# Fitting an antibody to an acidic, loop-rich surface

How does an antibody grip a surface where acidic side chains lie close to exposed hydrophobic ones? Carboxylates need polar partners to repay the loss of water, while leucine and proline suit nonpolar neighbours. This site on a carboxypeptidase regulatory-like domain-containing protein from Planctomycetia presents both.

Target: MLYCKYAGVLVTAVACLAAAGCGGSGMPTTKVQGAVTFEGGPPPKPGDISFSLVEGTGAAGLPYRPGSGSFGTDGKFEVTSFEKGDGLLPGTYEVRITCLSAPPSQGPLAKLSYVPLDWEAENLVITGDESAITVDYDVPLNKNVRQ

Starting antibody Fv: VH: EVQLQQSGPELVKPGASVKMSCKASGYTFTDYRMHWVKQKPGQGLEWIGYIATKQGIAKYNEKFKGKATLTSDKSSSTAYMELSSLTSEDSAVYYCARFKDNAYWGQGTLVTVSA VL: DIVMTQSPATLSVTPGDRVSLSCRASQSILEYLHWYRQKSHESPRLLIKYAFIRNSGIPSRFSGSGSGSDFTLSINSVEPEDVGVYYCQNTFRHPTTFGSGTKLEIK

A model of the two together, with the target as the first chain:
């Protein structure tokens, strides 16, 4: 039972939805964690993993909310939608993995991205029936990256 | 070699529905999304959506939600699109396409909606 | 949605001419930009993928350049078989979107 208590902070009643810590406890997320590997080995550089909800696959009445995580060279990530590490709402998600040798402004992506440009991760299905899941991604290594 | 063979042209009345097919060969059907694209006569290309053939889950362009329904059958390596509540604005050539690892397009299915 | 704007709408040229076709995205799409040619009564054919990479079997007279929001398809010596409509496509985000096309004609 979550109550947004206003004890001693009535001035912020208008901003309760924006400032109160009600968000994480009210959302039926599944915790999502795992690891990214490149051809079975560690990522060459830190990177990001993002989860975009496929429209029409989410639960009725829940917000349209993407998830994301970061990984270091150990490849481990934890997904955040609303609060750090809370995971994802139910639905089917498109997954994008980004791992660059340098910022995108420094040349063509074909020479910067360790993830092949045409590689697509399998969609992730979140049913909402579990409190937590583990998912791993093994990515082909783009060997044309300029060091 | 990779081929996408689409069903033949359709002449239909306004308000009806039509279901067209795209049979894939020359690759593992479930490894690739199947996309659908609309082209009105003399006009450009408009993405309808894709079907993730492994999971059977479709993603739609918002413009086509309620108009198009995408499905697939793994056992026959065939993707389907159904268009509902047809109007003259739905008269077009409809392509199936695979965009990953190369671009392969079906030959198109012409749909003509005639009152 | 990312709007893809192509120019010119029509380009009339003589065989052997060098031409450049423009495509502009309404926001940065990095290099997730592809070029197609569609000949009359045919399906589109992929020419250039990821802004720069010529697709297998595409003649070397076709090349692509650009990044971010401004992209160019170049044909360094137009041949009669190049007649058709050229489309750019964004695949950075869904919905994937196409430009309105540039019609290439031979005088």
């Amino acid at each position: 039972m979550l109550y947004c208590k206003y004890a001693g902070v009535l001035v912020t009643a208008v901003a309760c939805l924006a400032a109160a810590g009600c968000g994480g406890s009210g959302m039926p997320t599944t915790k999502v964690q795992g690891a990214v590997t490149f051809e079975g080995g560690p990522p060459p550089k830190p990177g990001d993993i993002s989860f975009s909800l496929v429209e029409g696959t989410g639960a009725a009445g829940l917000p349209y909310r993407p998830g994301s995580g970061s990984f270091g060279t150990d490849g481990k990530f934890e997904v955040t939608s609303f609060e750090k590490g809370d995971g994802l709402l139910p639905g089917t998600y498109e997954v994008r993995i980004t791992c660059l040798s340098a910022p995108p402004s420094q040349g063509p992506l074909a020479k910067l991205s360790y993830v092949p440009l045409d590689w697509e991760a399998e969609n992730l299905v979140i049913t909402g029936d579990e409190s937590a899941i583990t998912v791993d991604y093994d990515v082909p290594l783009n060997k044309n990256v300029r060091q | 070699e990779v081929q996408l063979q689409q069903s033949g042209p359709e002449l239909v009345k306004p308000g009806a529905s039509v279901k067209m097919s795209c049979k894939a060969s020359g690759y593992t059907f479930t490894d690739y999304r199947m996309h659908w694209v609309k082209q009105k006569p003399g006009q450009g290309l408009e993405w309808i959506g894709y079907i993730a053939t492994k999971q059977g889950i479709a993603k739609y362009n918002e413009k086509f939600k309620g108009k198009a329904t995408l499905t697939s059958d793994k056992s026959s390596s065939t993707a389907y699109m159904e268009l509902s509540s047809l109007t003259s604005e739905d008269s077009a050539v409809y392509y199936c396409a695979r965009f990953k690892d190369n671009a392969y397009w079906g030959q198109g299915t012409l749909v003509t909606v005639s009152a | 949605d990312i709007v893809m704007t192509q120019s010119p709408a029509t380009l009339s040229v003589t065989p052997g001419d060098r031409v450049s076709l423009s495509c502009r995205a309404s926001q940065s799409i990095l290099e997730y930009l592809h070029w197609y040619r569609q000949k009359s009564h045919e399906s589109p054919r992929l020419l250039i993928k990821y802004a720069f990479i010529r697709n297998s079997g595409i003649p070397s007279r076709f090349s692509g350049s650009g990044s971010g929001s401004d992209f160019t398809l170049s044909i360094n010596s137009v041949e009669p078989e190049d007649v058709g409509v050229y489309y750019c496509q964004n695949t950075f985000r869904h919905p994937t979107t196409f430009g309105s096309g540039t019609k290439l004609e031979i005088k």

All structures and outcomes here are computed, and none is confirmed by experiment. Binder residues are marked VH or VL and numbered sequentially along each chain. Each design is compared with the parent, the best design so far.

## 1. VH N102G

Problem: Is VH N102G a good or bad idea for binding?

Solution: A bad idea, as predicted binding drops. Neither residue at this CDR-H3 position holds a lasting target contact, so the contacts leave the loss unexplained.

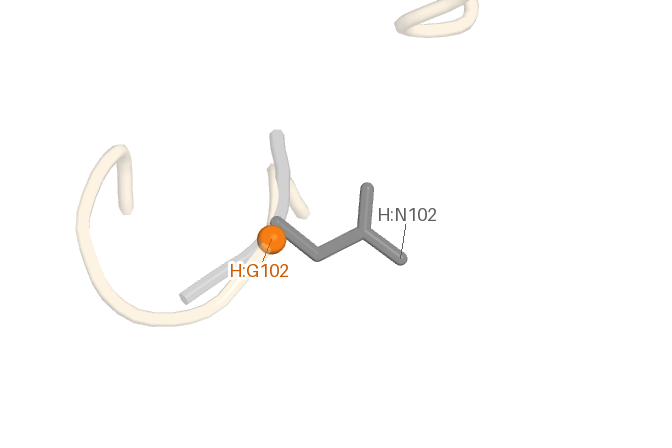
VH N102G, with the old side chain gray and the new orange; target residues, blue in close-ups, are too distant to appear. Only one of the repeated predictions is pictured each time, with dashes for its possible hydrogen bonds; the discussion ignores those that don't recur across predictions.

## 2. VH I57N + VL F52D

Problem: What does VH I57N + VL F52D do to affinity?

Solution: It sharply lowers predicted affinity. In the parent, VH I57 rests against target T92 and VL F52 against target P108; the variant cannot be placed reliably. Making both hydrophobic contacts polar may be the cost.

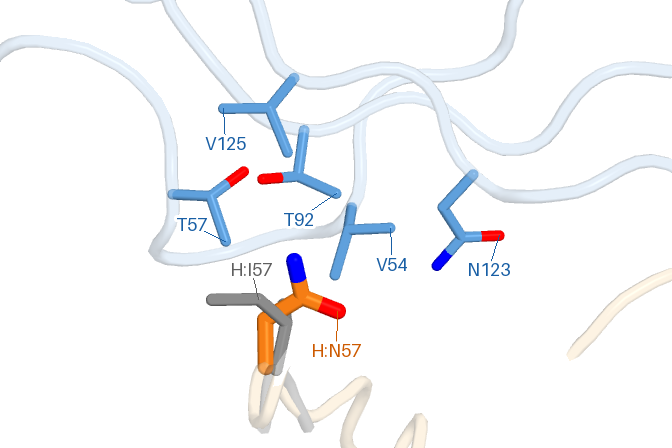
VH I57N overlaid on the parent's pose, near target T92, N123 and V125.

## 3. VL E31D

Problem: Does VL E31D sacrifice binding strength?

Solution: No, predicted strength improves, and this becomes the parent. The CDR-L1 aspartate still touches target L109 and hydrogen-bonds to its backbone, but gives up target P108. A shorter side chain may hold that bond with less flexibility to lose.

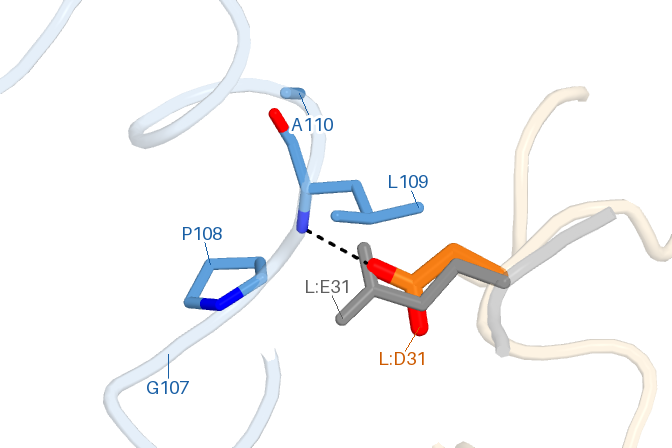
VL E31D beside target P108, L109 and A110.

## 4. VH R33S + VL L30V

Problem: Is VH R33S + VL L30V predicted to be the better binder?

Solution: No, it is predicted far worse, with no dependable binding geometry. VH R33 in CDR-H1 normally salt-bridges target E120 and hydrogen-bonds to target N123, while VL L30 touches target L109. Lost charge or reduced reach could explain this.

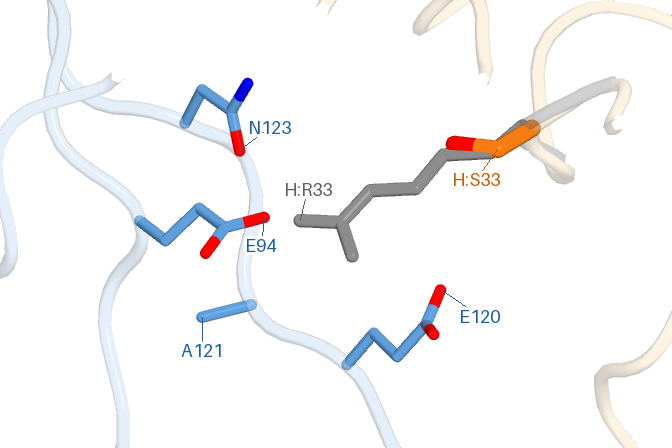
VH R33S overlaid on the parent's pose, near target E94, E120 and N123.

## 5. VH K54Y + VL Y50K

Problem: Good idea or bad for binding: VH K54Y + VL Y50K?

Solution: Bad; modelled binding falls steeply and placement becomes uncertain. The edits remove the VH lysine that pairs with target E122 and the VL ring lying against target L117 and D118. Either loss could matter.

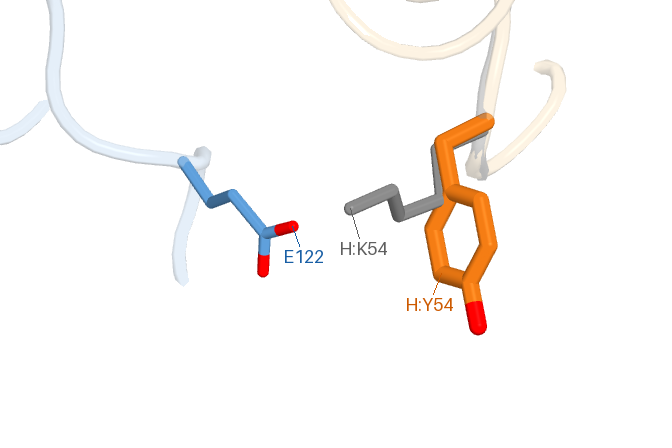
VH K54Y overlaid on the parent's pose, near target E122.

## 6. VL Y32I + VL F52L

Problem: How does VL Y32I + VL F52L affect affinity?

Solution: Computed affinity falls greatly. The parent's rings meet target L109 and P108 respectively, and the variant finds no convincing fit. Both replacements are nonpolar, suggesting that hydrophobicity alone is insufficient at one or both positions.

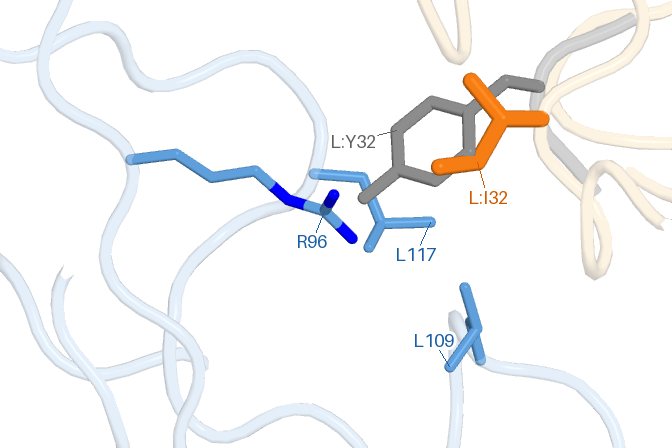
VL Y32I near target R96, L109 and L117.

## 7. VL Y50N

Problem: Does VL Y50N cost binding strength?

Solution: Yes, the predicted cost is large, and the complex is poorly defined. This CDR-L2 tyrosine covers target L117 and D118 and hydrogen-bonds to their backbone. Asparagine is probably too short to do both.

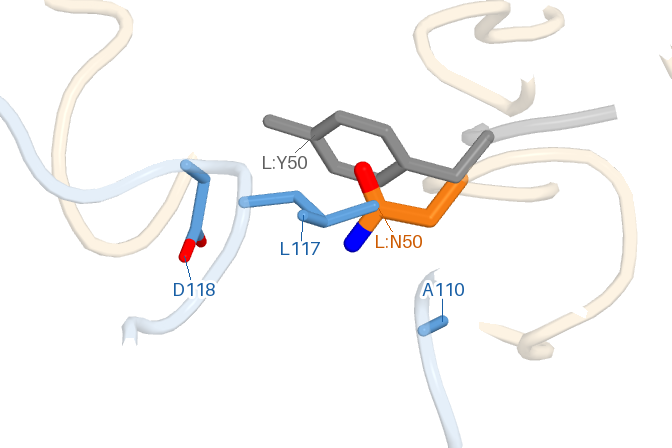
VL Y50N near target A110, L117 and D118.

## 8. VL Y32N

Problem: Is VL Y32N expected to bind better?

Solution: No, it is predicted much worse. The CDR-L1 tyrosine leans on target L109, whereas asparagine makes no lasting contact. The ring's broad surface apparently suits this helical leucine.

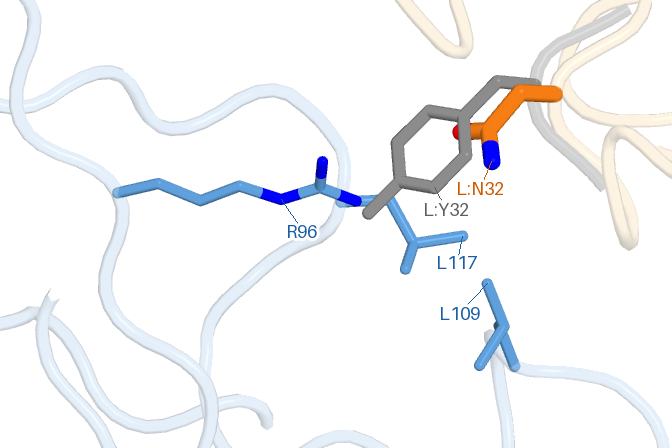
VL Y32N near target R96, L109 and L117.

## 9. VH Y50W + VH A58L

Problem: Is VH Y50W + VH A58L a good move for binding?

Solution: No, predicted binding drops heavily, leaving no reliable arrangement. In the parent's CDR-H2, VH Y50 hydrogen-bonds to target E94 and N123, while VH A58 grazes target V54. The missing hydroxyl or added bulk may be responsible.

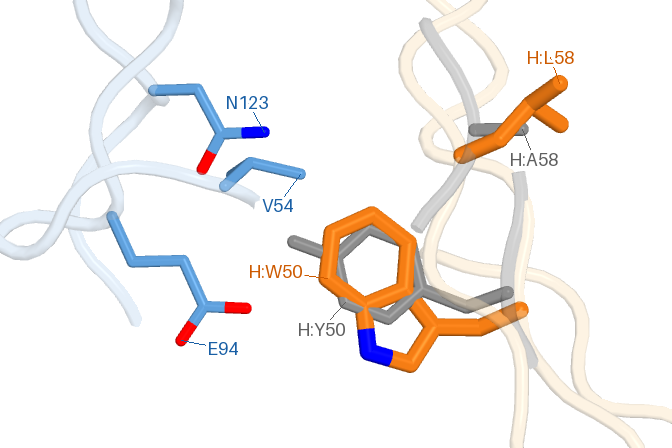
VH Y50W + VH A58L near target V54, E94 and N123.

## 10. VH Y50G

Problem: What happens to affinity with VH Y50G?

Solution: Predicted affinity plunges, and the binder's position is uncertain. Glycine has neither the ring that meets target E94 nor the hydroxyl for bonding to it and target N123. The tyrosine appears important in its own right.

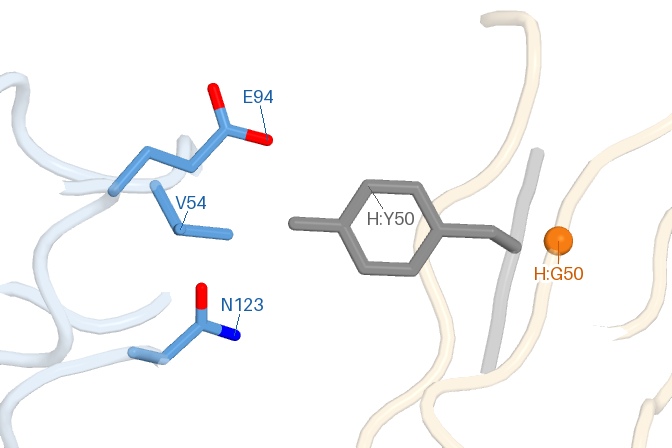
VH Y50G near target V54, E94 and N123.

## 11. VH I57H + VL Y32D

Problem: Is strength sacrificed with VH I57H + VL Y32D?

Solution: Yes, modelled strength falls severely, and no clear fit emerges. The original side chains sit against target T92 and L109 respectively. Losing the VL ring plausibly contributes, as in design 8, but its share is not isolated.

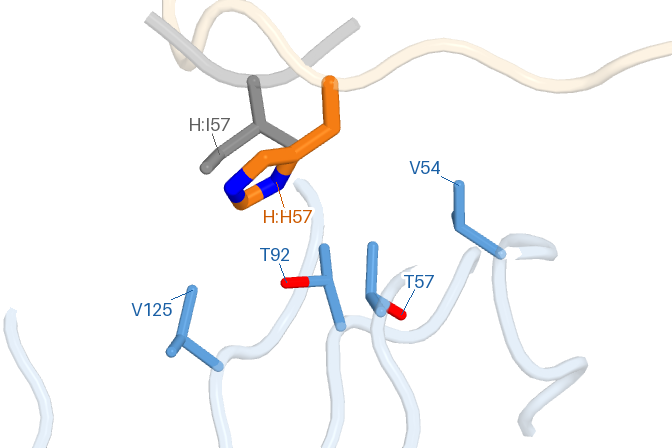
VH I57H near target V54, T92 and V125.

## 12. VH D101G + VL F92W

Problem: Does VH D101G + VL F92W make a better predicted binder?

Solution: Yes, it is predicted better, and both edits join the parent. VH D101 sits near the like charge of target D118; glycine removes that charge and hydrogen-bonds to it through the backbone. In CDR-L3, VL W92 keeps a backbone bond to target R96 and adds packing against it. Either edit could supply the gain, which comes despite VH K65 losing its packing against target E55.

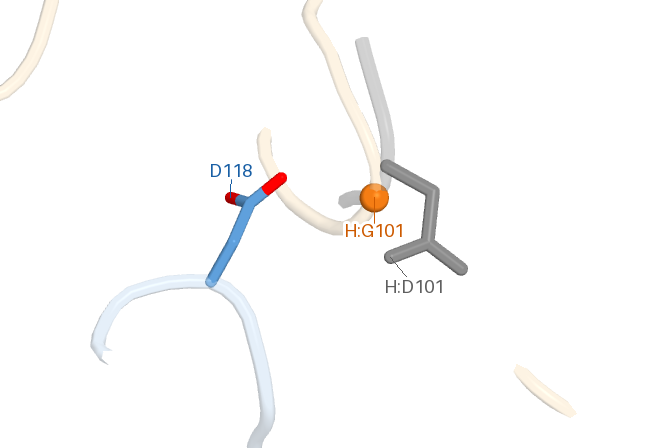
VH D101G beside target D118.

## 13. VH R33M + VL I53L

Problem: Is VH R33M + VL I53L good or bad for binding?

Solution: Bad; computed binding is far weaker, with no trustworthy placement. Methionine cannot replace the arginine's salt bridge to target E120. Since VL I53 only brushes target A110, the VH edit is the likelier cause.

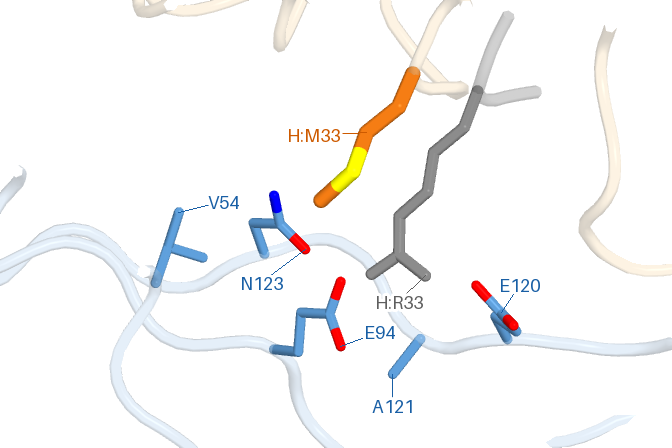
VH R33M near target E94, E120 and N123.

## 14. VL Y50D

Problem: What does VL Y50D do to affinity?

Solution: It greatly lowers predicted affinity. Aspartate still touches target L117 but loses the hydrogen bonds and the packing against target D118. As with asparagine, reach seems lacking, and negative charge may add repulsion.

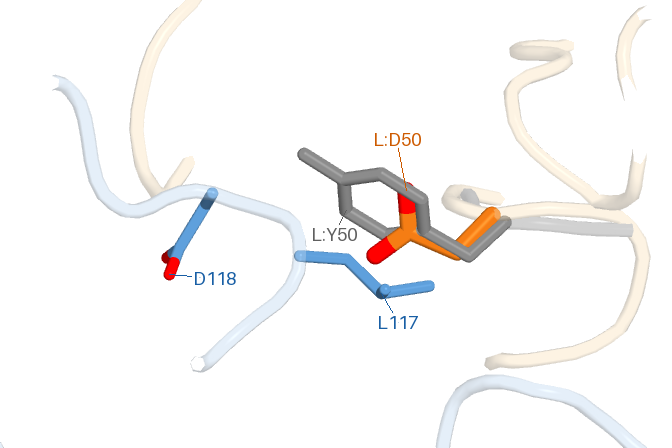
VL Y50D beside target L117 and D118.

## 15. VL Y32D + VL F52M

Problem: Does VL Y32D + VL F52M give up binding strength?

Solution: Yes, predicted strength declines. VL D32 trades contact with target L109 for a salt bridge to target R96, while VL M52 still meets target P108. VL K49 also pairs with target D118, yet the new bridges apparently cannot make up for the rings.

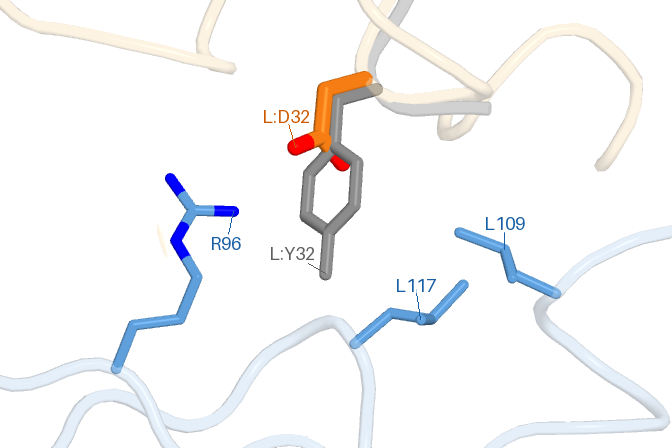
VL Y32D near target R96, L109 and L117.

## 16. VH A58T + VH N102G

Problem: Is VH A58T + VH N102G predicted to outdo the parent?

Solution: Yes, it is predicted better, and both edits are kept. VH G102 makes a backbone hydrogen bond to target D118, which asparagine only skims. VH T58 still grazes target V54, while VH Y50 and VH I57 gain contacts with target N123. VH N102G loses alone in design 1, so it may need VH G101 beside it, or the threonine may supply the benefit.

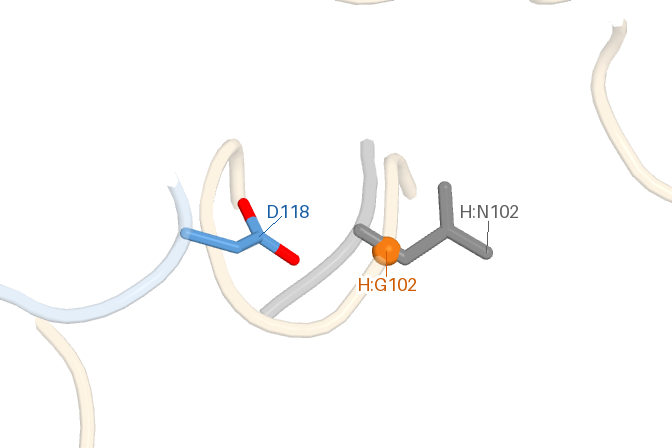
VH N102G beside target D118.

## What does this target want from a binder?

The best design carries VH A58T + VH D101G + VH N102G + VL E31D + VL F92W. It is predicted to bind far better than the start, with a confidently modelled interface.

Final Fv: VH: EVQLQQSGPELVKPGASVKMSCKASGYTFTDYRMHWVKQKPGQGLEWIGYIATKQGITKYNEKFKGKATLTSDKSSSTAYMELSSLTSEDSAVYYCARFKGGAYWGQGTLVTVSA VL: DIVMTQSPATLSVTPGDRVSLSCRASQSILDYLHWYRQKSHESPRLLIKYAFIRNSGIPSRFSGSGSGSDFTLSINSVEPEDVGVYYCQNTWRHPTTFGSGTKLEIK

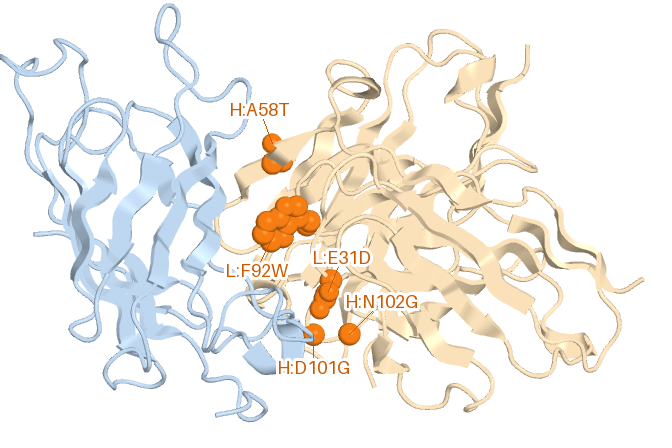
The final complex, with the target pale blue, the binder pale orange and changed side chains as orange spheres.

The predictions most clearly favor three tyrosines: VH Y50 at target E94 and N123, VL Y50 at target L117 and D118, and VL Y32 at target L109. They also prefer aspartate to glutamate at VL 31, beside the backbone of target L109.

Paired edits give less certain support to positive VH R33 and VH K54 opposite target E120 and E122, and to hydrophobic VH I57 and VL F52 against target T92 and P108. The same caution applies to VL W92 against target R96, and to glycines at VH 101 and 102 offering their backbone to target D118.

The predictions disfavor shrinking the contact tyrosines, even when a salt bridge forms instead. They also suggest avoiding acidic side chains beside target D118 and uncharged replacements for the partners of target E120 and E122.